# Designing a minibinder for a bacterial ABM domain-containing protein

The target, a bacterial ABM domain-containing protein: MSGQQVTVTARLKVKQGLEDRLREEFEPVIALTRSEDGCINYDLHQSIEDPSLFLLHENWASQAILDLHLQQPYIRALGAKAEEFLVEPPEVKLWQQIVNN

The starting binder, 94 residues long: MMEELKEKMRKLAEKFNGKFKIFHNEKKASYVFAFRLEDKGVLLDVYGLAKLRTAEMPLYILPSGEPTEIQEKFIKEVEEIRDEFLIEYRAAHQ

Folding the sequences together gives this model.
């Protein structure tokens, strides 16, 4: 594998009452991101137990591709707005899939 | 045909004194047209995603509040440009 695939989870804690607005802000970003080369998936989830919690579940062909995505101007612009909608900074974690061997 | 679309979108952004960005993904055969307009305290982001492999161009229109009359006119004109492009593109690739 030239650059192992990277799974990303981003946990977003939304300010009370701004859940729908956050989702609407992400929709064009999701569509744009999914058109990006090396984006395998880019999926936003809402917690069943806590509606103010959201999870982005993403898979990228490589770390280098993810790094390019994170530096896109529209991603940074969304990040700059995040303080208006999030209680705290996003929690971003990177994972590698364990294949059943 | 893509150069015409780019020029029409650029002229539209200029006409409405809005910001305009184009993102080209050669591998995905797609273009992203990003508009940002502010009017009377309302921020309007309009994104056009031209998907050339499927001949589609969905629009995502995200005003921060109630759209102004100027913003509504802009949206209508983006839709007209998108529709014209799709008709032309589909005719050339069917």
């Amino acid at each position: 594998m030239s650059g192992q695939q990277v799974t990303v989870t981003a946990r977003l804690k939304v300010k009370q009452g701004l859940e729908d607005r956050l989702r609407e802000e992400f929709e064009p970003v999701i569509a744009l991101t999914r058109s990006e080369d090396g984006c395998i998936n880019y999926d936003l989830h809402q917690s069943i137990e806590d509606p103010s919690l959201f999870l982005l579940h993403e898979n990228w062909a490589s770390q280098a591709i993810l790094d390019l995505h994170l530096q896109q101007p529209y991603i940074r612009a969304l990040g700059a707005k995040a303080e208006e909608f999030l209680v705290e900074p996003p929690e971003v974690k990177l994972w590698q899939q364990i294949v059943n061997n | 045909m893509m150069e015409e679309l780019k020029e029409k979108m650029r002229k539209l952004a200029e006409k409405f004194n809005g910001k305009f960005k184009i993102f080209h993904n050669e591998k995905k055969a797609s273009y992203v047209f990003a508009f940002r307009l502010e009017d009377k305290g309302v921020l309007l982001d309009v994104y056009g995603l031209a998907k050339l492999r499927t001949a589609e161009m969905p629009l995502y229109i995200l005003p921060s509040g109630e759209p102004t009359e100027i913003q509504e006119k802009f949206i209508k004109e983006v839709e007209e440009i998108r529709d014209e492009f799709l008709i032309e593109y589909r005719a050339a690739h069917q």

The binder's sheet lies against helical target residues Pro28, Ala31, Leu32 and Tyr74, and reaches the backbone of target Arg34, Ser35 and Glu36 where a helix becomes a loop.

All structures here are computed, and every verdict comes from a predicted interface score, not a measured affinity. Each variant is made from and compared with the incumbent, the best design so far. Mutations always refer to the binder.

## p.Asn25Asp and p.Tyr60Trp

Problem: Binder Asn25, on the first strand, hydrogen-bonds to the backbone of target Ser35 and touches Glu36. Binder Tyr60, on the fourth, covers target Pro28 and Ala31. What do an acid and a larger ring do?

Solution: Predicted affinity is essentially unchanged, and the incumbent stays. Trp60 keeps the tyrosine's partners, while Asp25 loses the hydrogen bond and sits near the like-charged target Asp37, at no evident net cost.

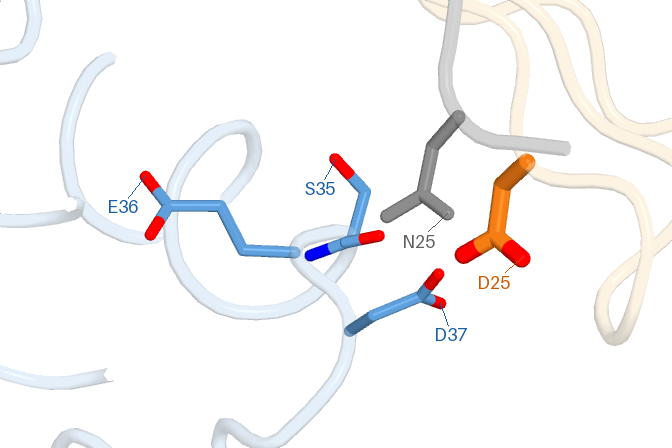
p.Asn25Asp beside target Ser35, Glu36 and Asp37, with the old side chain gray, the new one orange and target residues blue. Only one of the repeated predictions is pictured each time, with dashes for its possible hydrogen bonds; the text goes by what most predictions agree on, which may be fewer bonds.

## p.Phe23Gly and p.Lys28Glu

Problem: Binder Phe23, on the first strand, rests on target Tyr74. The binder's loop residue Lys28 hydrogen-bonds to the backbone of target Arg34 and Glu36 and touches Ser35. What follows from removing the ring and reversing the charge?

Solution: The variant is predicted to bind about as well, so the incumbent remains. The pose shifts, both new residues only graze the target, and Asn25 loses its hydrogen bond. Binder Asp45 and Leu62 now meet target Pro73 and Tyr74 respectively, perhaps compensating.

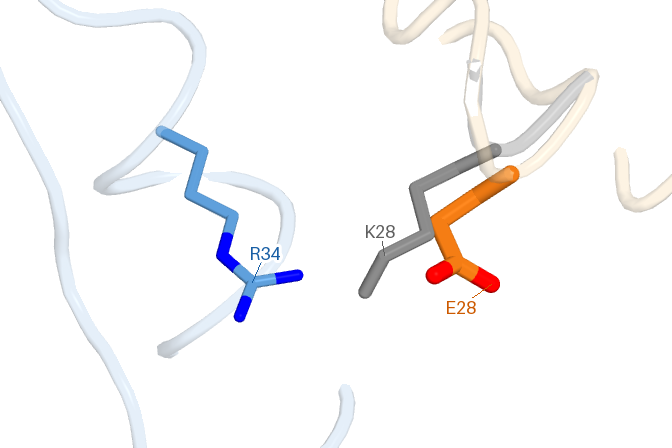
p.Lys28Glu near target Arg34, with the old binder overlaid on the new pose.

## p.Lys27Asn and p.Lys28Glu

Problem: Binder Lys27 brushes target Asp37, while Lys28 bonds to the target backbone. Can the loop spare both lysines?

Solution: The pair is predicted to weaken binding, and no reliable pose emerges. Making the loop more negative may suit the acidic target Glu36 and Asp37 poorly.

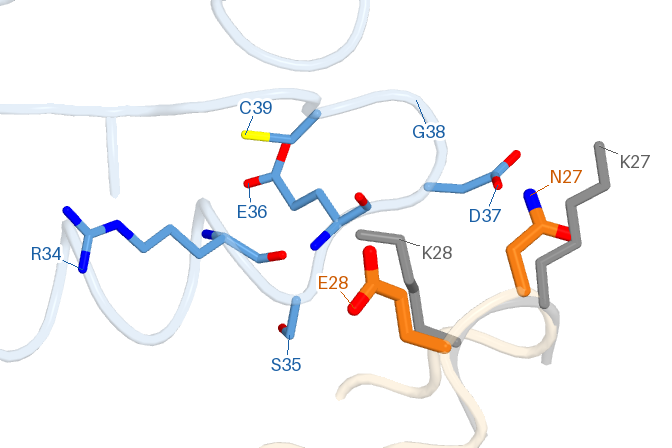
p.Lys27Asn and p.Lys28Glu overlaid on the earlier pose, beside target Arg34 through Cys39.

## p.Phe23Val

Problem: Binder Phe23 leans on target Tyr74. How does a small, branched side chain compare?

Solution: Predicted affinity rises, and this variant becomes the incumbent. Val23 makes no lasting target contact, but the pose shifts and binder Tyr60 gains target Leu32. Binder Lys28 lets go of target Ser35 and Glu36. Removing the ring may let the sheet settle better, with binder Tyr47 now against target Tyr74.

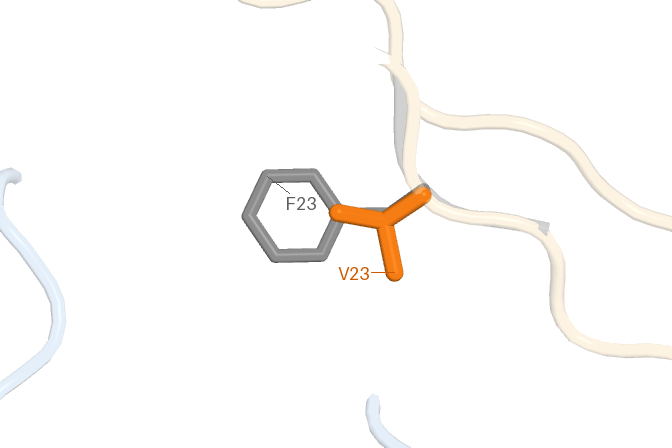
p.Phe23Val, with the old binder overlaid on the new pose and no target residue close enough to draw.

## p.Lys28Arg and p.Tyr60Trp

Problem: Binder Lys28 now bonds to the backbone of target Arg34, and Tyr60 covers target Pro28, Ala31 and Leu32. What happens when both grow?

Solution: The variant is expected to be a weaker binder, and its placement is uncertain. Both mutations preserve chemical character, so shape may be the issue at either position.

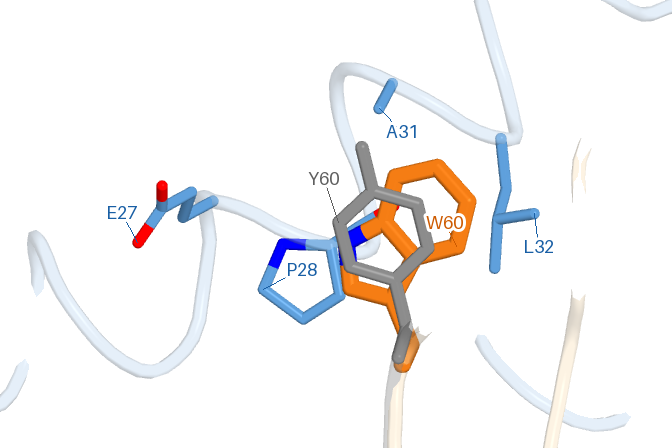
p.Tyr60Trp overlaid on the earlier pose, near target Pro28, Ala31 and Leu32.

## p.Asn25Phe

Problem: Binder Asn25 hydrogen-bonds to the backbone of target Ser35. Can an aromatic ring take its place?

Solution: This mutation is predicted to weaken binding, with no convincing pose. Phenylalanine's side chain cannot make that bond, and in this setting apparently gains too little in return.

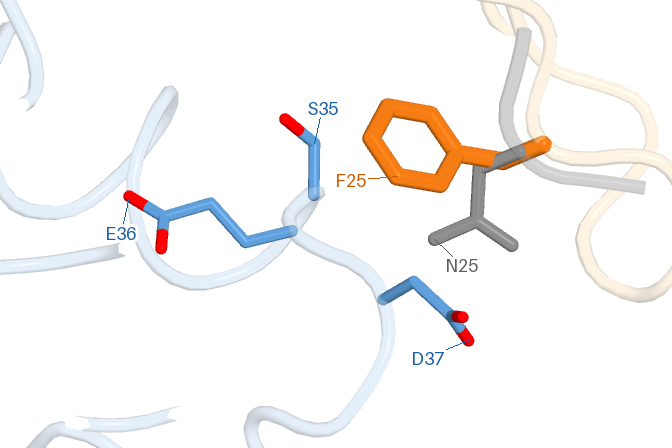
p.Asn25Phe overlaid on the earlier pose, beside target Ser35, Glu36 and Asp37.

## p.Lys28Arg and p.Tyr47Leu

Problem: Binder Lys28 bonds to target Arg34's backbone, and Tyr47, on the third strand, lies against target Leu32 and Tyr74. How do arginine and leucine serve?

Solution: Predicted affinity falls sharply, and docking becomes uncertain. Leucine may be too short to span the tyrosine's partners, though arginine could share the blame.

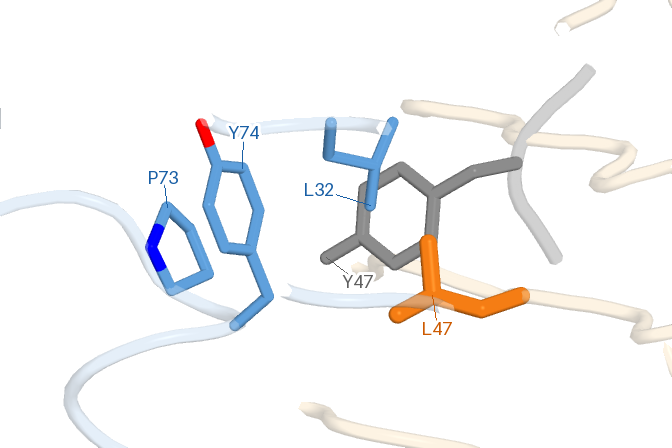
p.Tyr47Leu near target Leu32, Pro73 and Tyr74.

## p.Leu49Val

Problem: Binder Leu49, on the third strand, touches target Ala31 and Ser35. Does one carbon fewer matter?

Solution: The variant is predicted to bind far worse and finds no dependable pose. Valine is also hydrophobic, but probably lacks the reach to meet these small target residues.

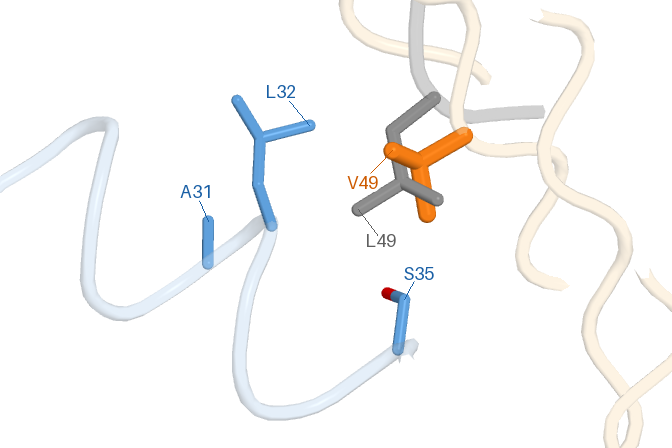
p.Leu49Val facing target Ala31, Leu32 and Ser35.

## p.Tyr60Trp

Problem: Binder Tyr60 covers target Pro28, Ala31 and Leu32. What does tryptophan do alone?

Solution: It is inferior by the score, with no trustworthy pose. The larger ring was tolerated in the starting design alongside Asp25, so the shifted pose may leave it less room.

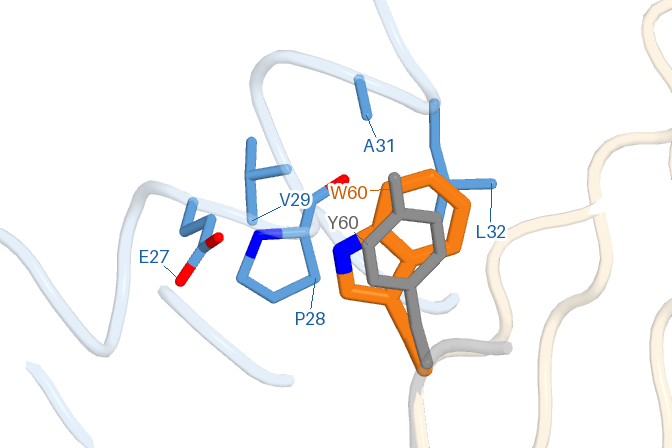
p.Tyr60Trp overlaid on the earlier pose, beside target Glu27, Pro28, Ala31 and Leu32.

## p.Tyr60Glu

Problem: Can an acid replace binder Tyr60 over target Pro28, Ala31 and Leu32?

Solution: Predicted affinity drops steeply, and the binder has no clear placement. Burying a charge against this nonpolar patch is probably costly, especially near target Glu27.

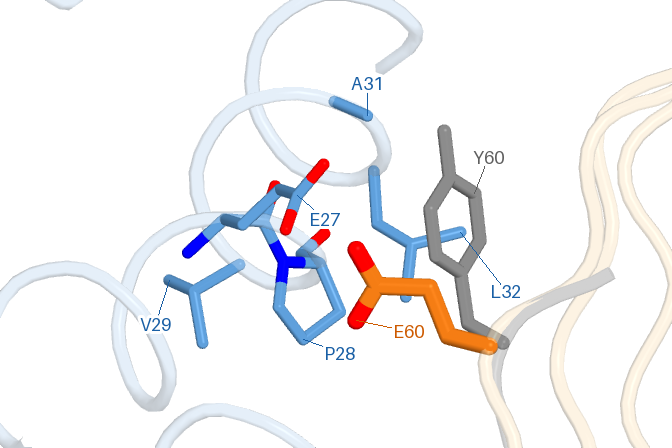
p.Tyr60Glu overlaid on the earlier pose, beside target Glu27, Pro28, Ala31 and Leu32.

## p.Tyr60Gly

Problem: What if binder Tyr60, lying over that same patch, loses its side chain entirely?

Solution: A much weaker binder is expected, and no firm pose appears. Glycine adds neither bulk nor charge, suggesting that the ring's packing itself matters, though glycine may also loosen the strand.

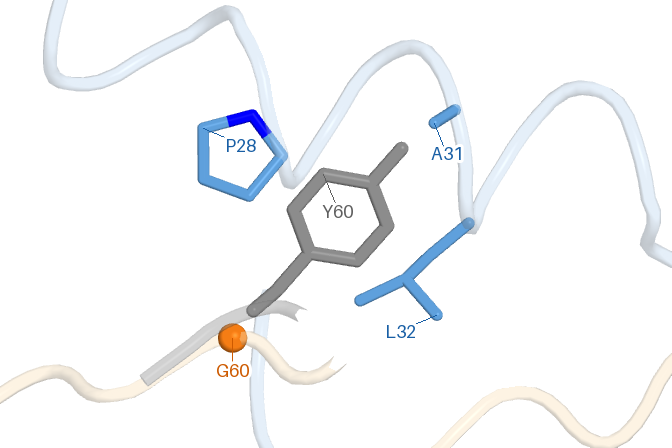
p.Tyr60Gly opposite target Pro28, Ala31 and Leu32.

## p.Asn25His and p.Tyr47Glu

Problem: Binder Asn25 bonds to target Ser35's backbone, and Tyr47 contacts target Leu32 and Tyr74. How do histidine and glutamate fare?

Solution: Together they are predicted to weaken binding greatly, leaving the pose unresolved. A carboxylate between hydrophobic partners is a plausible cause, but the histidine's effect cannot be separated.

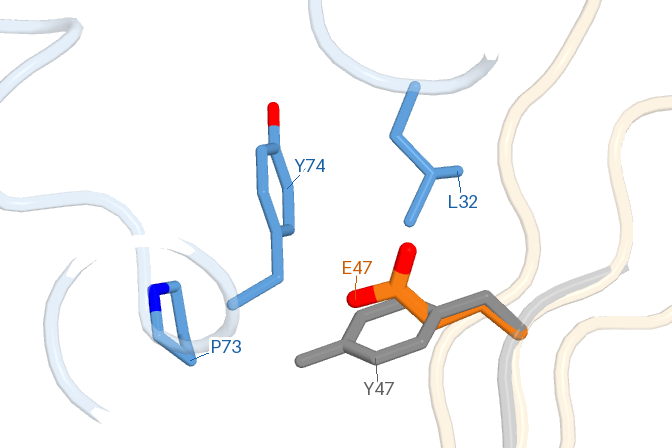
p.Tyr47Glu overlaid on the earlier pose, near target Leu32, Pro73 and Tyr74.

## p.Leu62Asn and p.Glu79Lys

Problem: Binder Leu62, on the fourth strand, sits on target Pro28, while Glu79, on the second helix, has no persistent target contact. What do an amide and a charge reversal bring?

Solution: The variant is far inferior by the score and cannot be placed reliably. Losing nonpolar contact with the proline seems the likelier cause, although Lys79 could act indirectly.

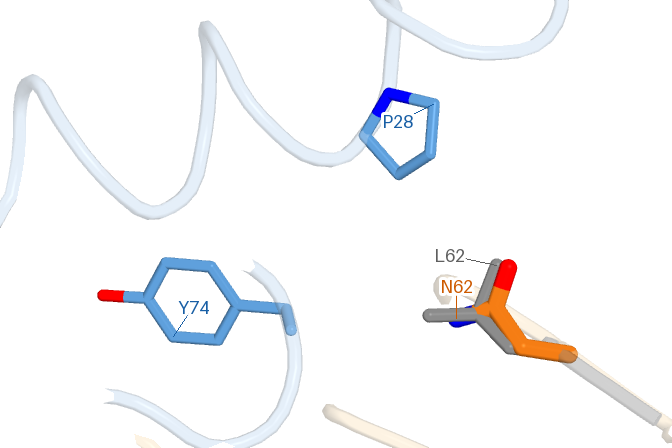
p.Leu62Asn overlaid on the earlier pose, near target Pro28 and Tyr74.

## p.Lys28Ser and p.Tyr60Asn

Problem: Binder Lys28 reaches target Arg34's backbone, and Tyr60 covers target Pro28, Ala31 and Leu32. What if both become small and polar?

Solution: The variant is predicted to bind worse. It adopts a different pose, with Ser28 hydrogen-bonding to target Glu27 and Asn60 just skimming target Lys81. Both original attachments are gone, which probably explains the move.

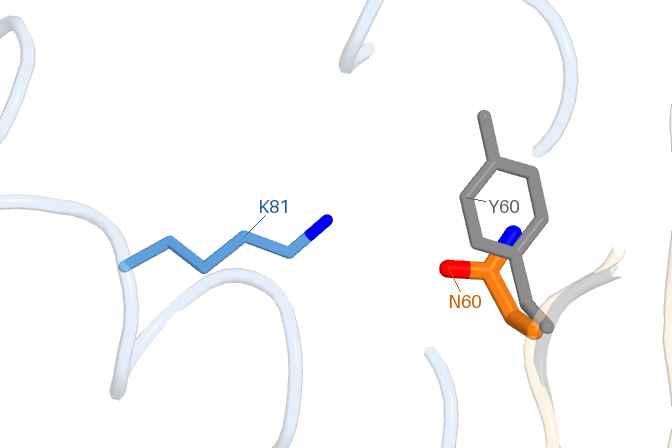
p.Tyr60Asn near target Lys81, with the old binder overlaid on the new pose.

## p.Val32Tyr and p.Leu49Phe

Problem: Binder Val32, on the second strand, lightly touches target Leu32 and Ser35, while Leu49 meets target Ala31 and Ser35. What do two aromatic rings do here?

Solution: Predicted affinity falls a long way, and no credible pose remains. One or both rings may crowd the target helix.

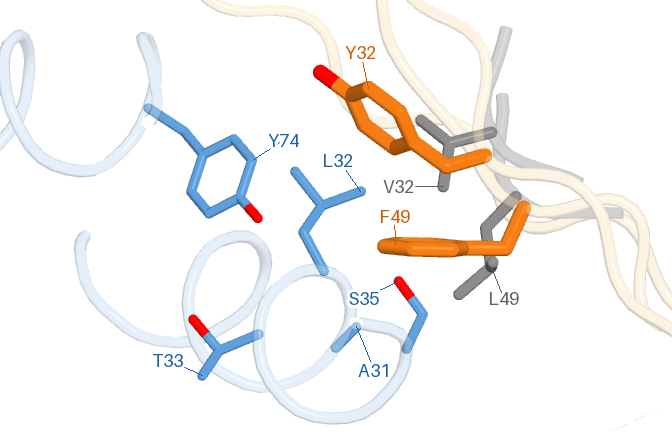
p.Val32Tyr and p.Leu49Phe overlaid on the earlier pose, near target Ala31, Leu32, Ser35 and Tyr74.

## p.Tyr47Leu and p.Leu62Ile

Problem: Binder Tyr47 contacts target Leu32 and Tyr74, and Leu62 contacts target Pro28. Are other hydrophobic side chains equivalent?

Solution: This pair is expected to make a far weaker binder, with an uncertain pose. Every variant lacking Tyr47 has fared badly, pointing to its ring, but each carries a second mutation.

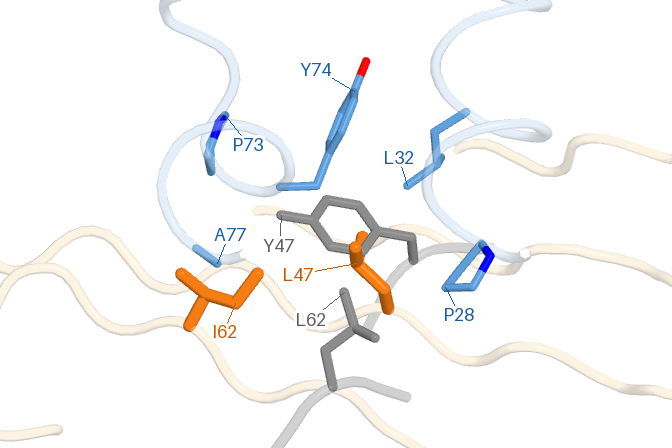
p.Tyr47Leu and p.Leu62Ile near target Pro28, Leu32 and Tyr74.

## p.Asn25Phe and p.Lys27Ser

Problem: Binder Asn25 bonds to target Ser35's backbone, while Lys27 has no stable target contact. What do phenylalanine and serine do together?

Solution: They are predicted to strengthen binding greatly, and the variant becomes the incumbent. Phe25 lies against target Ser35, Glu36, Asp37 and Gln72. Ser27 hydrogen-bonds to target Asp37 through both side chain and backbone, and binder Glu26's backbone joins in. Binder Lys28 regains target Ser35 and Glu36.

Since Phe25 alone lowered predicted affinity, serine may hold the loop where the ring can fit. Ser27 is untested alone, so the ring's contribution remains unknown.

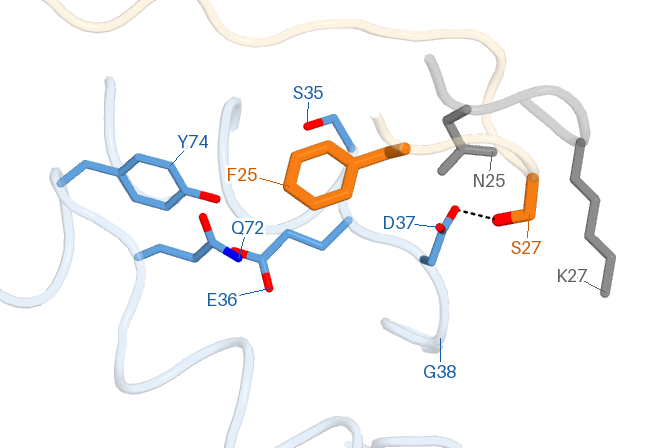
p.Asn25Phe and p.Lys27Ser beside target Ser35, Glu36, Asp37 and Gln72.

## p.Val32Thr

Problem: Binder Val32 now nestles against target Leu32 and Tyr74. What does swapping a methyl for a hydroxyl do?

Solution: The variant is predicted to bind much worse, with no assured pose, so the incumbent stays. Threonine has nearly valine's shape, which suggests that burying its hydroxyl is the cost.

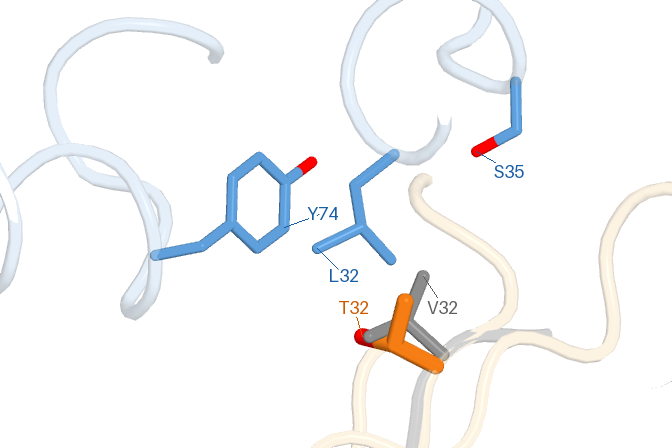
p.Val32Thr overlaid on the earlier pose, near target Leu32, Ser35 and Tyr74.

## What this target wants

The best design carries p.Phe23Val, p.Asn25Phe and p.Lys27Ser. It has a confidently modelled interface and is predicted to bind far better than the start.

Its sequence: MMEELKEKMRKLAEKFNGKFKIVHFESKASYVFAFRLEDKGVLLDVYGLAKLRTAEMPLYILPSGEPTEIQEKFIKEVEEIRDEFLIEYRAAHQ

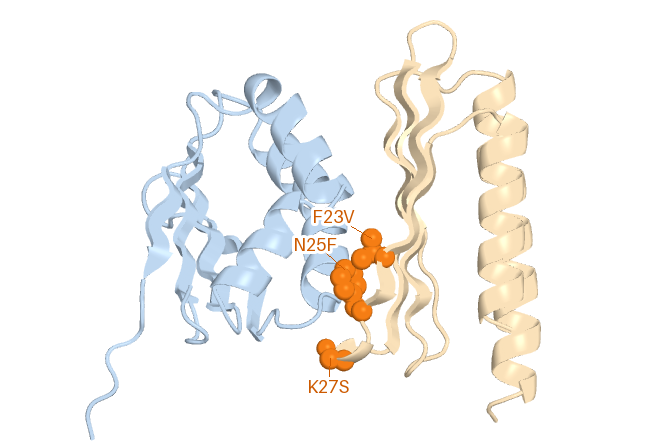
The final complex, with the target pale blue, the binder pale orange and side chains that differ from the start as orange spheres.

The predictions favor a closely fitted hydrophobic sheet. Binder Tyr60 and Leu62 cover target Pro28, Val32 and Tyr47 meet target Leu32 and Tyr74, and Leu49 reaches target Leu32 and Ser35. At binder position 23, valine is preferred to phenylalanine.

At the target's acidic loop, they favor binder Phe25 together with Ser27, a small hydrogen-bond donor for target Asp37. Binder Lys28 and Ser30 add hydrogen bonds to the target backbone from Arg34 to Glu36.

They disfavor a hydroxyl at binder position 32, a shorter side chain at 49, and tryptophan, glutamate or glycine at 60 once Val23 is present. Less certainly, because those mutations came in pairs, they argue against replacing binder Tyr47 or Leu62, or adding rings at 32 and 49.